# Reading a two-helix binder's interface on a MarR family regulator

The target is a MarR family transcriptional regulator from an unclassified *Streptomyces*, and the binder is a 94-residue minibinder.

Target sequence: MNRITPRQWAILEALRDHLAECGVGLTVRELGERVGLASSSSASHRLHRLEAARLLTRSGREWTTVTLTGAAVKLLAHRPLVGSRRVV

Starting binder: GPAELERARKALHGRVPQLFDELEDRESRLTSQAEDTEDPELKARLRRRFAVVEGFTDRLDRLFKRLDDPDITAEQVDEIEAAFEAVQAEAAAL

Structure prediction before any mutation:
Amino acid sequence: MNRITPRQWAILEALRDHLAECGVGLTVRELGERVGLASSSSASHRLHRLEAARLLTRSGREWTTVTLTGAAVKLLAHRPLVGSRRVV
Amino acid sequence: GPAELERARKALHGRVPQLFDELEDRESRLTSQAEDTEDPELKARLRRRFAVVEGFTDRLDRLFKRLDDPDITAEQVDEIEAAFEAVQAEAAAL
Repeated sequence: MNRITPRQWAILEALRDHLAECGVGLTVRELGERVGLASSSSASHRLHRLEAARLLTRSGREWTTVTLTGAAVKLLAHRPLVGSRRVV
Repeated sequence: GPAELERARKALHGRVPQLFDELEDRESRLTSQAEDTEDPELKARLRRRFAVVEGFTDRLDRLFKRLDDPDITAEQVDEIEAAFEAVQAEAAAL
């Protein structure tokens, strides 16, 4: 498994938090707003890369049907910290 | 004309994600290298290099947004293409 970049961490954390709060995934537009991406095309592409890495799965075509895989949940629960800031 | 504009725009829509994938893979490798390095000076250098590469992906993100403007002009597509090629060249020189 390749190492998770800071932007990928932000996406996974945003999805985890929204799923916990609302029971559904973010739209691509909402995700971009949450993680500082100006382009929905860019946000969608990043989600596809996380899905290809088997950290996300979907029950339908829309990203609101996303769930975190067991691998993603484990990563989020054991995320290493470096100093007082999140590791980039 | 309009057909040439749309052809150029479509070409950029393919090129931008391709370069993005290459750069994100580089970001991932730099993240791993920095995490695996115990030498504080080398770790700091790897993180500075990561920040440069992340700047490239941020620039591509903004270009993608401009490219999706439904009112885009031929001049704007030319500007975006030049900006994309600048990112491509800077990344290749890194």

Every structure and every outcome below is a computed prediction; no binding has been measured in an assay.

## Helix 1 facing H45, R46 and R49

The first change is F20Y, in helix 1 of the binder. Annotation for F20Y: predicted to be affinity-enhancing, so this design becomes the incumbent. In the starting design, F20 packs against H45, R46 and R49 of the target. Y20 still packs on H45 and R46, reaches S42 as well, and adds an H-bond to R46. The likely benefit is that tyrosine keeps the aromatic ring while its hydroxyl suits a polar, basic surface. Neighbors shift too: the binder's E27 gains a salt bridge with R46, while its S28 loses an H-bond to the backbone of R3.

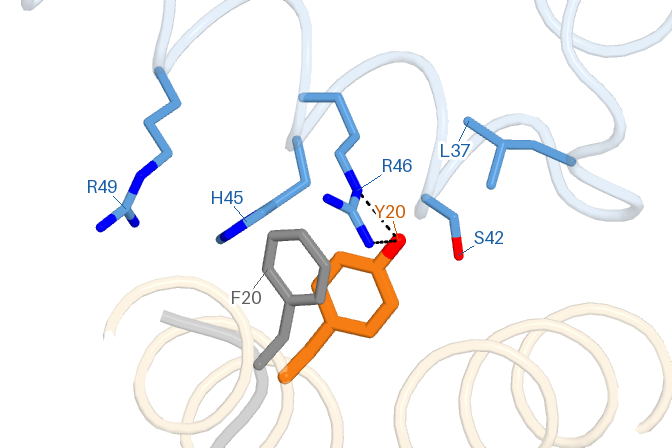
F20Y in close-up, with the old side chain in gray, the new one in orange, and target residues L37, S42, H45, R46 and R49 in blue. Throughout, dashed lines are the polar contacts of just the one model drawn; only those that persist from model to model count as bonds in the text.

Next comes D25E, further along the same helix. As for D25E, the binder is predicted to end up binding about as well as before, and the incumbent stays. D25 forms a salt bridge with the target's R49. E25 keeps that pairing and adds an H-bond to N2 of the target. Both side chains are acidic, which probably explains why the extra methylene matters little; the added H-bond brings no visible benefit.

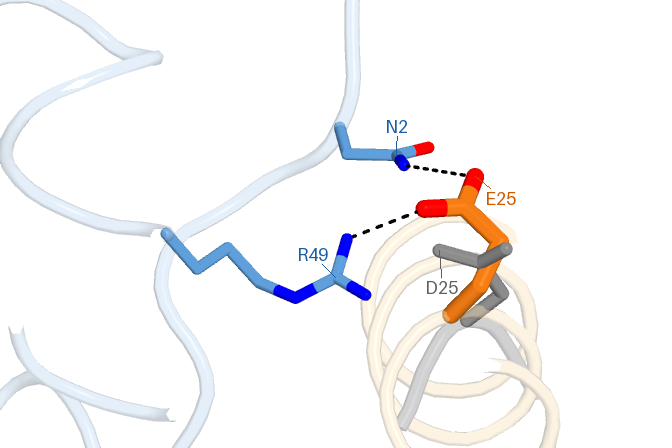
D25E in close-up, with target residues N2 and R49.

The third change, E24D, also swaps one acid for another, this time shortening the side chain. With E24D, binding is predicted to come out far weaker than for the incumbent, which is kept. E24 pairs with both R46 and R49 of the target, packs on them, and H-bonds to H45. D24 keeps both salt bridges but loses the H-bond to H45 and the packing on R46. An H-bond between the binder's D21 and H45 disappears as well. The shorter side chain probably gives up reach that the charge alone does not replace.

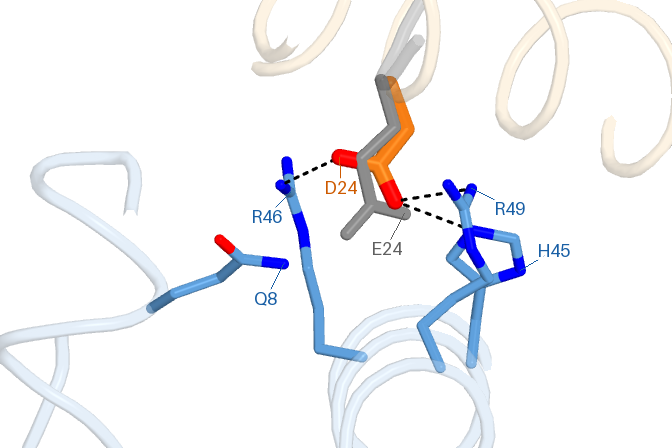
E24D in close-up, with target residues Q8, H45, R46 and R49.

## Helix 2, from P6 to the L37–S42 stretch

The next change is F50Y, in helix 2 of the binder. Scoring of F50Y against the target places it above the incumbent in predicted affinity, and it takes over that role. F50 packs on P6 of the target; Y50 packs on P6 and also on T5. A plausible reading is that the ring keeps its nonpolar contact with the proline while the added hydroxyl tolerates the more polar threonine beside it.

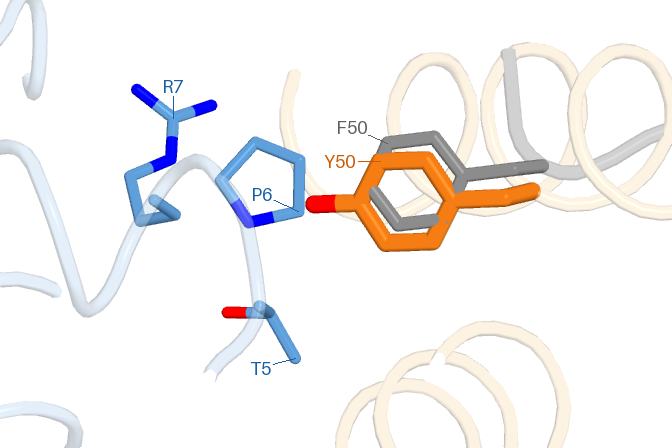
F50Y in close-up, with target residues T5, P6 and R7.

Further along helix 2, the change is D61Y. Variant D61Y, scored against the target: a large predicted loss in affinity, so the incumbent stands. D61 is densely engaged. It packs on L37, A38 and S42 of the target, and its side chain H-bonds to the backbone of A38 and S39 and to the side chains of S39 and S42. For Y61 the model settles on no placement it can trust, so its contacts cannot be read. The likely problem is that a bulky aromatic replaces a small, charged H-bonding group.

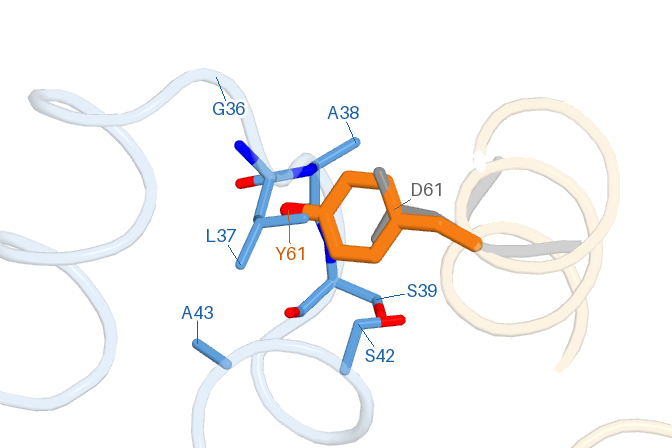
D61Y laid onto the earlier design's pose, with target residues G36, L37, A38, S39, S42 and A43.

D61W tries the other large aromatic at the same position. Swap in D61W and the binder is predicted to end up far weaker, leaving the incumbent in place. What is at stake is the same set of contacts with L37, A38, S39 and S42 of the target, and again no reliable pose emerges. Tryptophan is larger still and, like tyrosine, carries no negative charge, so the same inference applies.

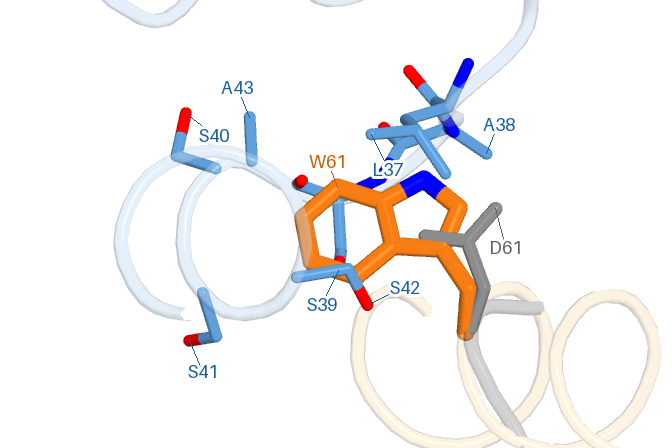
D61W laid onto the earlier design's pose, with target residues L37, A38, S39, S40, S41, S42 and A43.

## Around the target's N-terminal stretch, R3 to R7

Back in helix 1, the change is E35R, which reverses a charge. Annotation for E35R: predicted to be strongly affinity-reducing; the incumbent is retained. E35 packs on R3 of the target. R35 keeps only marginal contact with N2 and R3. Two positively charged side chains repel each other, which is the probable cause.

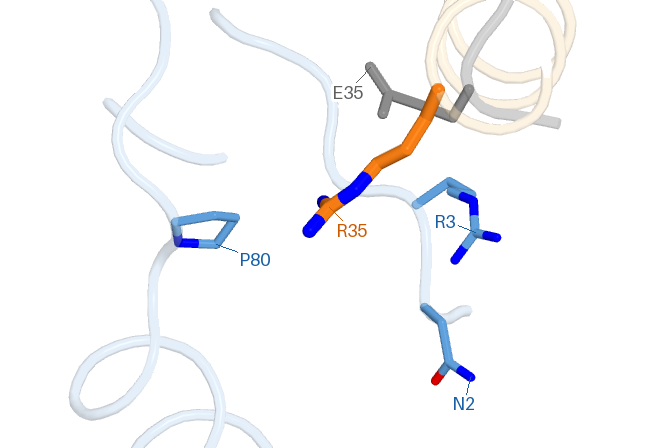
E35R in close-up, with target residues N2, R3 and P80.

E54W follows, in helix 2. As for E54W, the binder is predicted to end up binding far worse, and the incumbent remains. E54 packs on R7 of the target and forms a salt bridge with it. W54 still packs on R7 but cannot pair with its charge. Other binder contacts go too: the salt bridge from D58 to R7, the H-bond from E24 to H45 and the one from T57 to R46. Losing the acid next to an arginine probably contributes, though the wider disruption may matter as much.

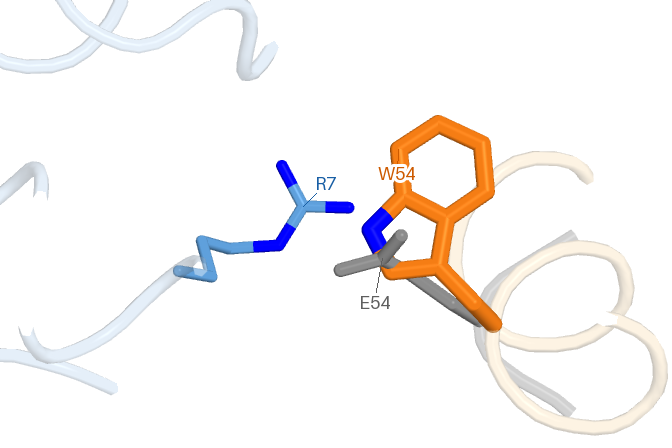
E54W in close-up, with target residue R7.

Position 50 comes up again with Y50W. With Y50W, binding is predicted to come out far weaker than for the incumbent, which is not replaced. Y50 packs on T5 and P6 of the target, whereas W50 gives no dependable pose. The contacts therefore cannot explain the result; tryptophan's extra bulk is a possible cause.

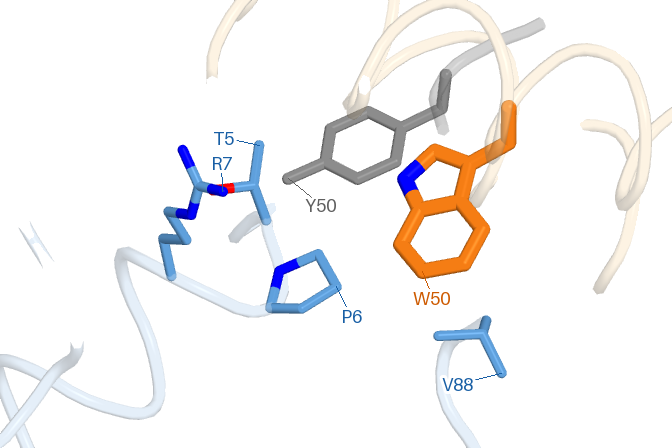
Y50W in close-up, with target residues T5, P6, R7 and V88.

The next change is D36Y, near the end of helix 1. Scoring of D36Y against the target places it below the incumbent in predicted affinity, and the incumbent carries on. D36 forms a salt bridge with R3 of the target, while Y36 packs on that same arginine. Packing a neutral ring on R3 apparently does not make up for the lost charge pairing.

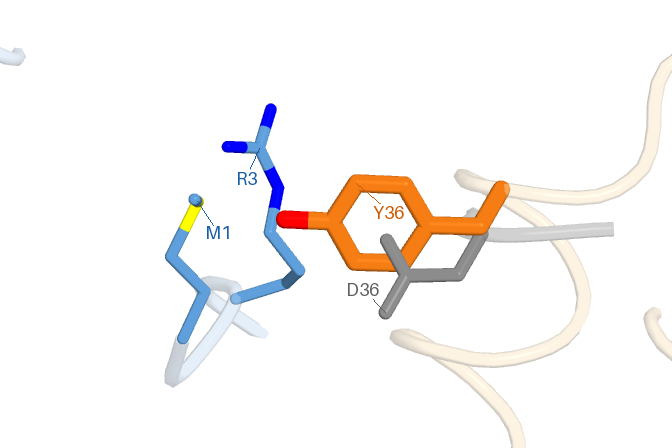
D36Y in close-up, with target residues M1 and R3.

## Binder positions 17, 48 and 54

P17Y lies in helix 1, one turn before Y20. Variant P17Y, scored against the target: a predicted gain in affinity, and the design becomes the new incumbent. P17 makes no lasting contact with the target; Y17 packs on H45. Elsewhere, the binder's H13 gains an H-bond to S41 and its F64 packs on S39. The simplest inference is that an aromatic ring puts a previously idle position to use against the histidine.

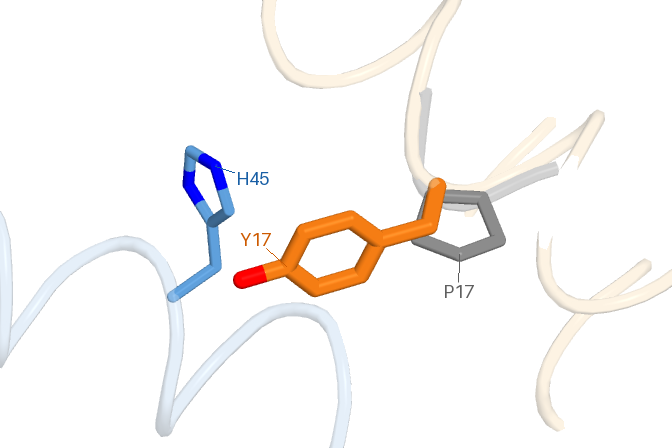
P17Y in close-up, with target residue H45.

R48L, in helix 2, trades a charged side chain for a nonpolar one. Swap in R48L and the binder is predicted to bind just like the incumbent, which stays. Neither R48 nor L48 holds a lasting contact with the target, so a flat result is unsurprising.

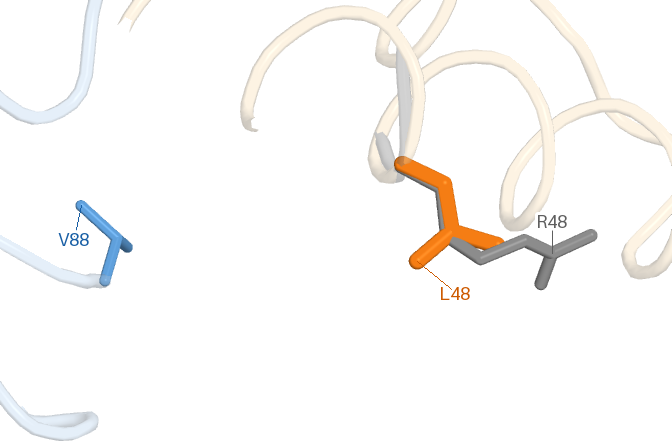
R48L in close-up, with target residue V88.

E54D returns to position 54 with a shorter acid. Annotation for E54D: predicted to be affinity-neutral, so the incumbent is unchanged. E54 packs on R7 of the target and pairs with its charge. D54 gives up the packing but keeps the salt bridge and adds another with R46. Retaining a negative charge among these arginines is probably what preserves binding.

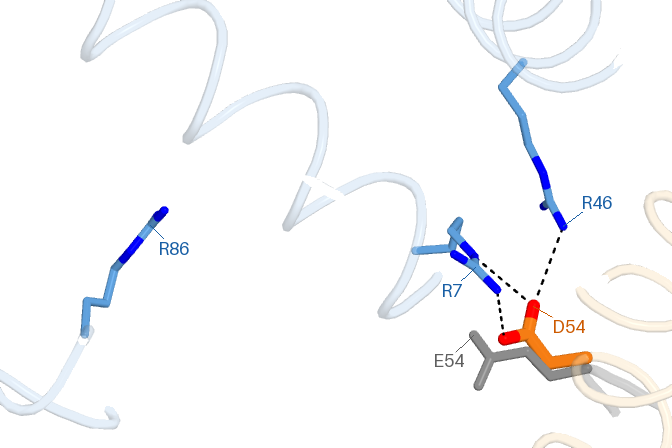
E54D in close-up, with target residues R7, R46 and R86.

## The L37–S42 stretch, R7, and the H45–R49 face

D61A strips the side chain at position 61 down to a methyl group. As for D61A, the binder is predicted to end up binding far worse, and the incumbent holds. Alanine cannot make the side-chain H-bonds that D61 makes to A38, S39 and S42 of the target, and no trustworthy pose is found. Bulk cannot be the fault here, so the lost polar group is the likelier reason.

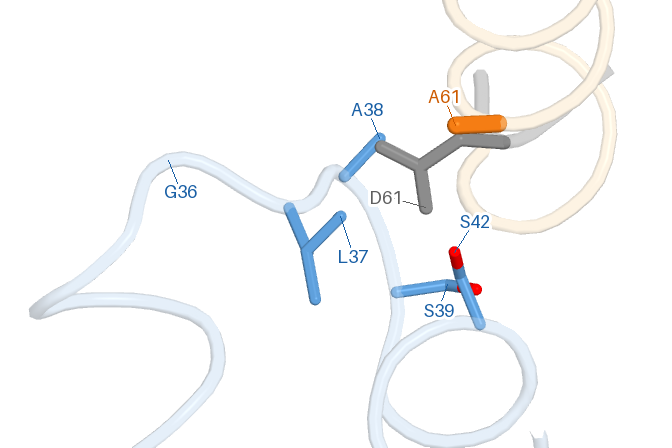
D61A in close-up, with target residues G36, L37, A38, S39 and S42.

D61E keeps the acid at this position but lengthens it. With D61E, binding is predicted to come out far weaker than for the incumbent, which again stays. No reliable pose is available for E61, so which contacts fail is unknown. Since the charge is unchanged, the added length is the probable culprit.

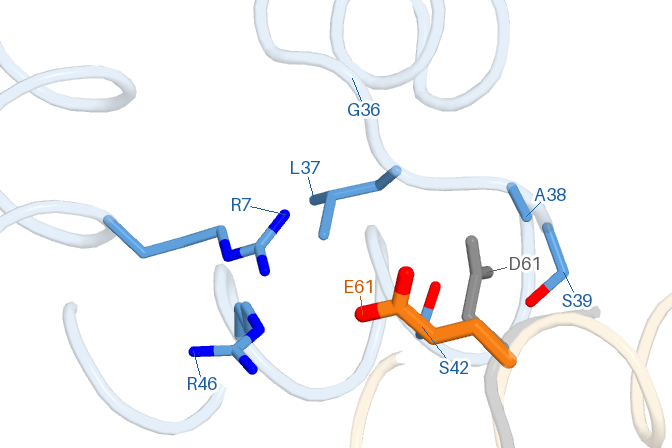
D61E in close-up, with target residues R7, G36, L37, A38, S39, S42 and R46.

D58S, also in helix 2, removes a negative charge. Scoring of D58S against the target places it level with the incumbent in predicted affinity, and the incumbent is kept. D58 forms a salt bridge with R7 of the target, and S58 makes only fleeting contact there. The binder's E54 also pairs with R7, which may be why this loss is tolerated.

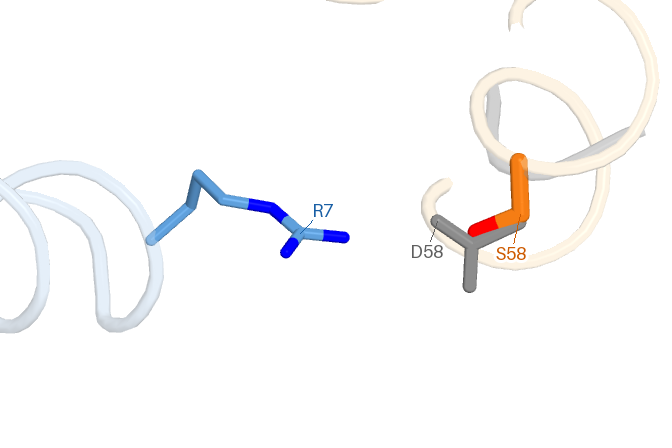
D58S in close-up, with target residue R7.

E24Q removes the charge at position 24 while keeping the side chain's length. Variant E24Q, scored against the target: no predicted change in affinity, so the incumbent stays. E24 has salt bridges with R46 and R49 of the target; Q24 loses both but keeps the packing on those arginines and the H-bond to H45. Beside the result for E24D, this suggests that reach matters more than charge here.

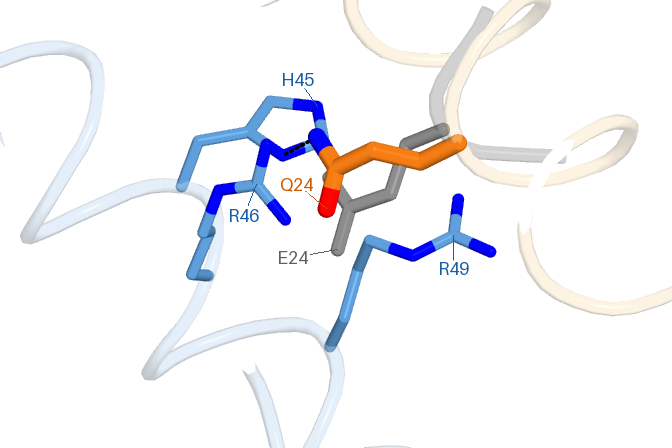
E24Q in close-up, with target residues H45, R46 and R49.

## The final design

The best design carries P17Y, F20Y and F50Y together, and is predicted to bind far better than the starting design.

Final binder: GPAELERARKALHGRVYQLYDELEDRESRLTSQAEDTEDPELKARLRRRYAVVEGFTDRLDRLFKRLDDPDITAEQVDEIEAAFEAVQAEAAAL

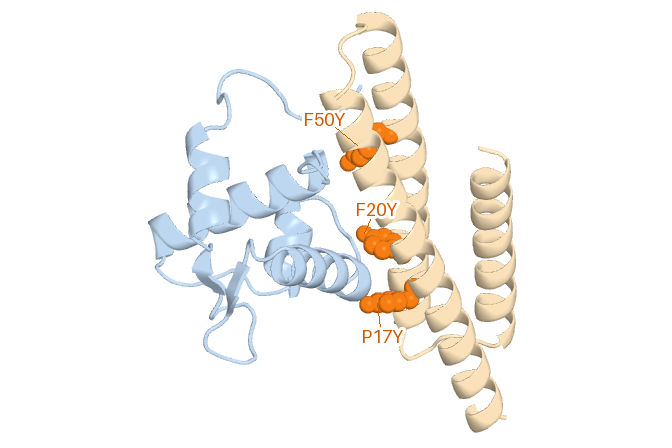
The whole final complex, with the target in pale blue, the binder in pale orange, and the side chains that differ from the start as orange spheres.

## What this target wants from a binder

The predictions favor a binder that meets the target's basic residues with acids and well-placed tyrosines, and its L37–S42 stretch with one compact acid.

Position 61 is the strictest. Only aspartate holds up there; tyrosine, tryptophan, alanine and glutamate are all predicted to be far worse. Keep it small, acidic and able to H-bond to A38, S39 and S42.

Facing H45, R46 and R49, tyrosine is favored at positions 17 and 20. Position 24 wants a side chain of glutamate's length, charged or not, and should not be shortened to aspartate. Position 25 accepts either acid.

Near T5 and P6, position 50 favors tyrosine over phenylalanine, and tryptophan should be avoided. Near R7, position 54 should stay acidic, at either length, while position 58 can lose its charge. Near R3, avoid arginine at position 35 and keep the aspartate at position 36. Position 48 appears free to vary, at least between arginine and leucine.

Some neighboring contacts shift along with each change, so these reasons remain inferences, and real binding is still to be tested.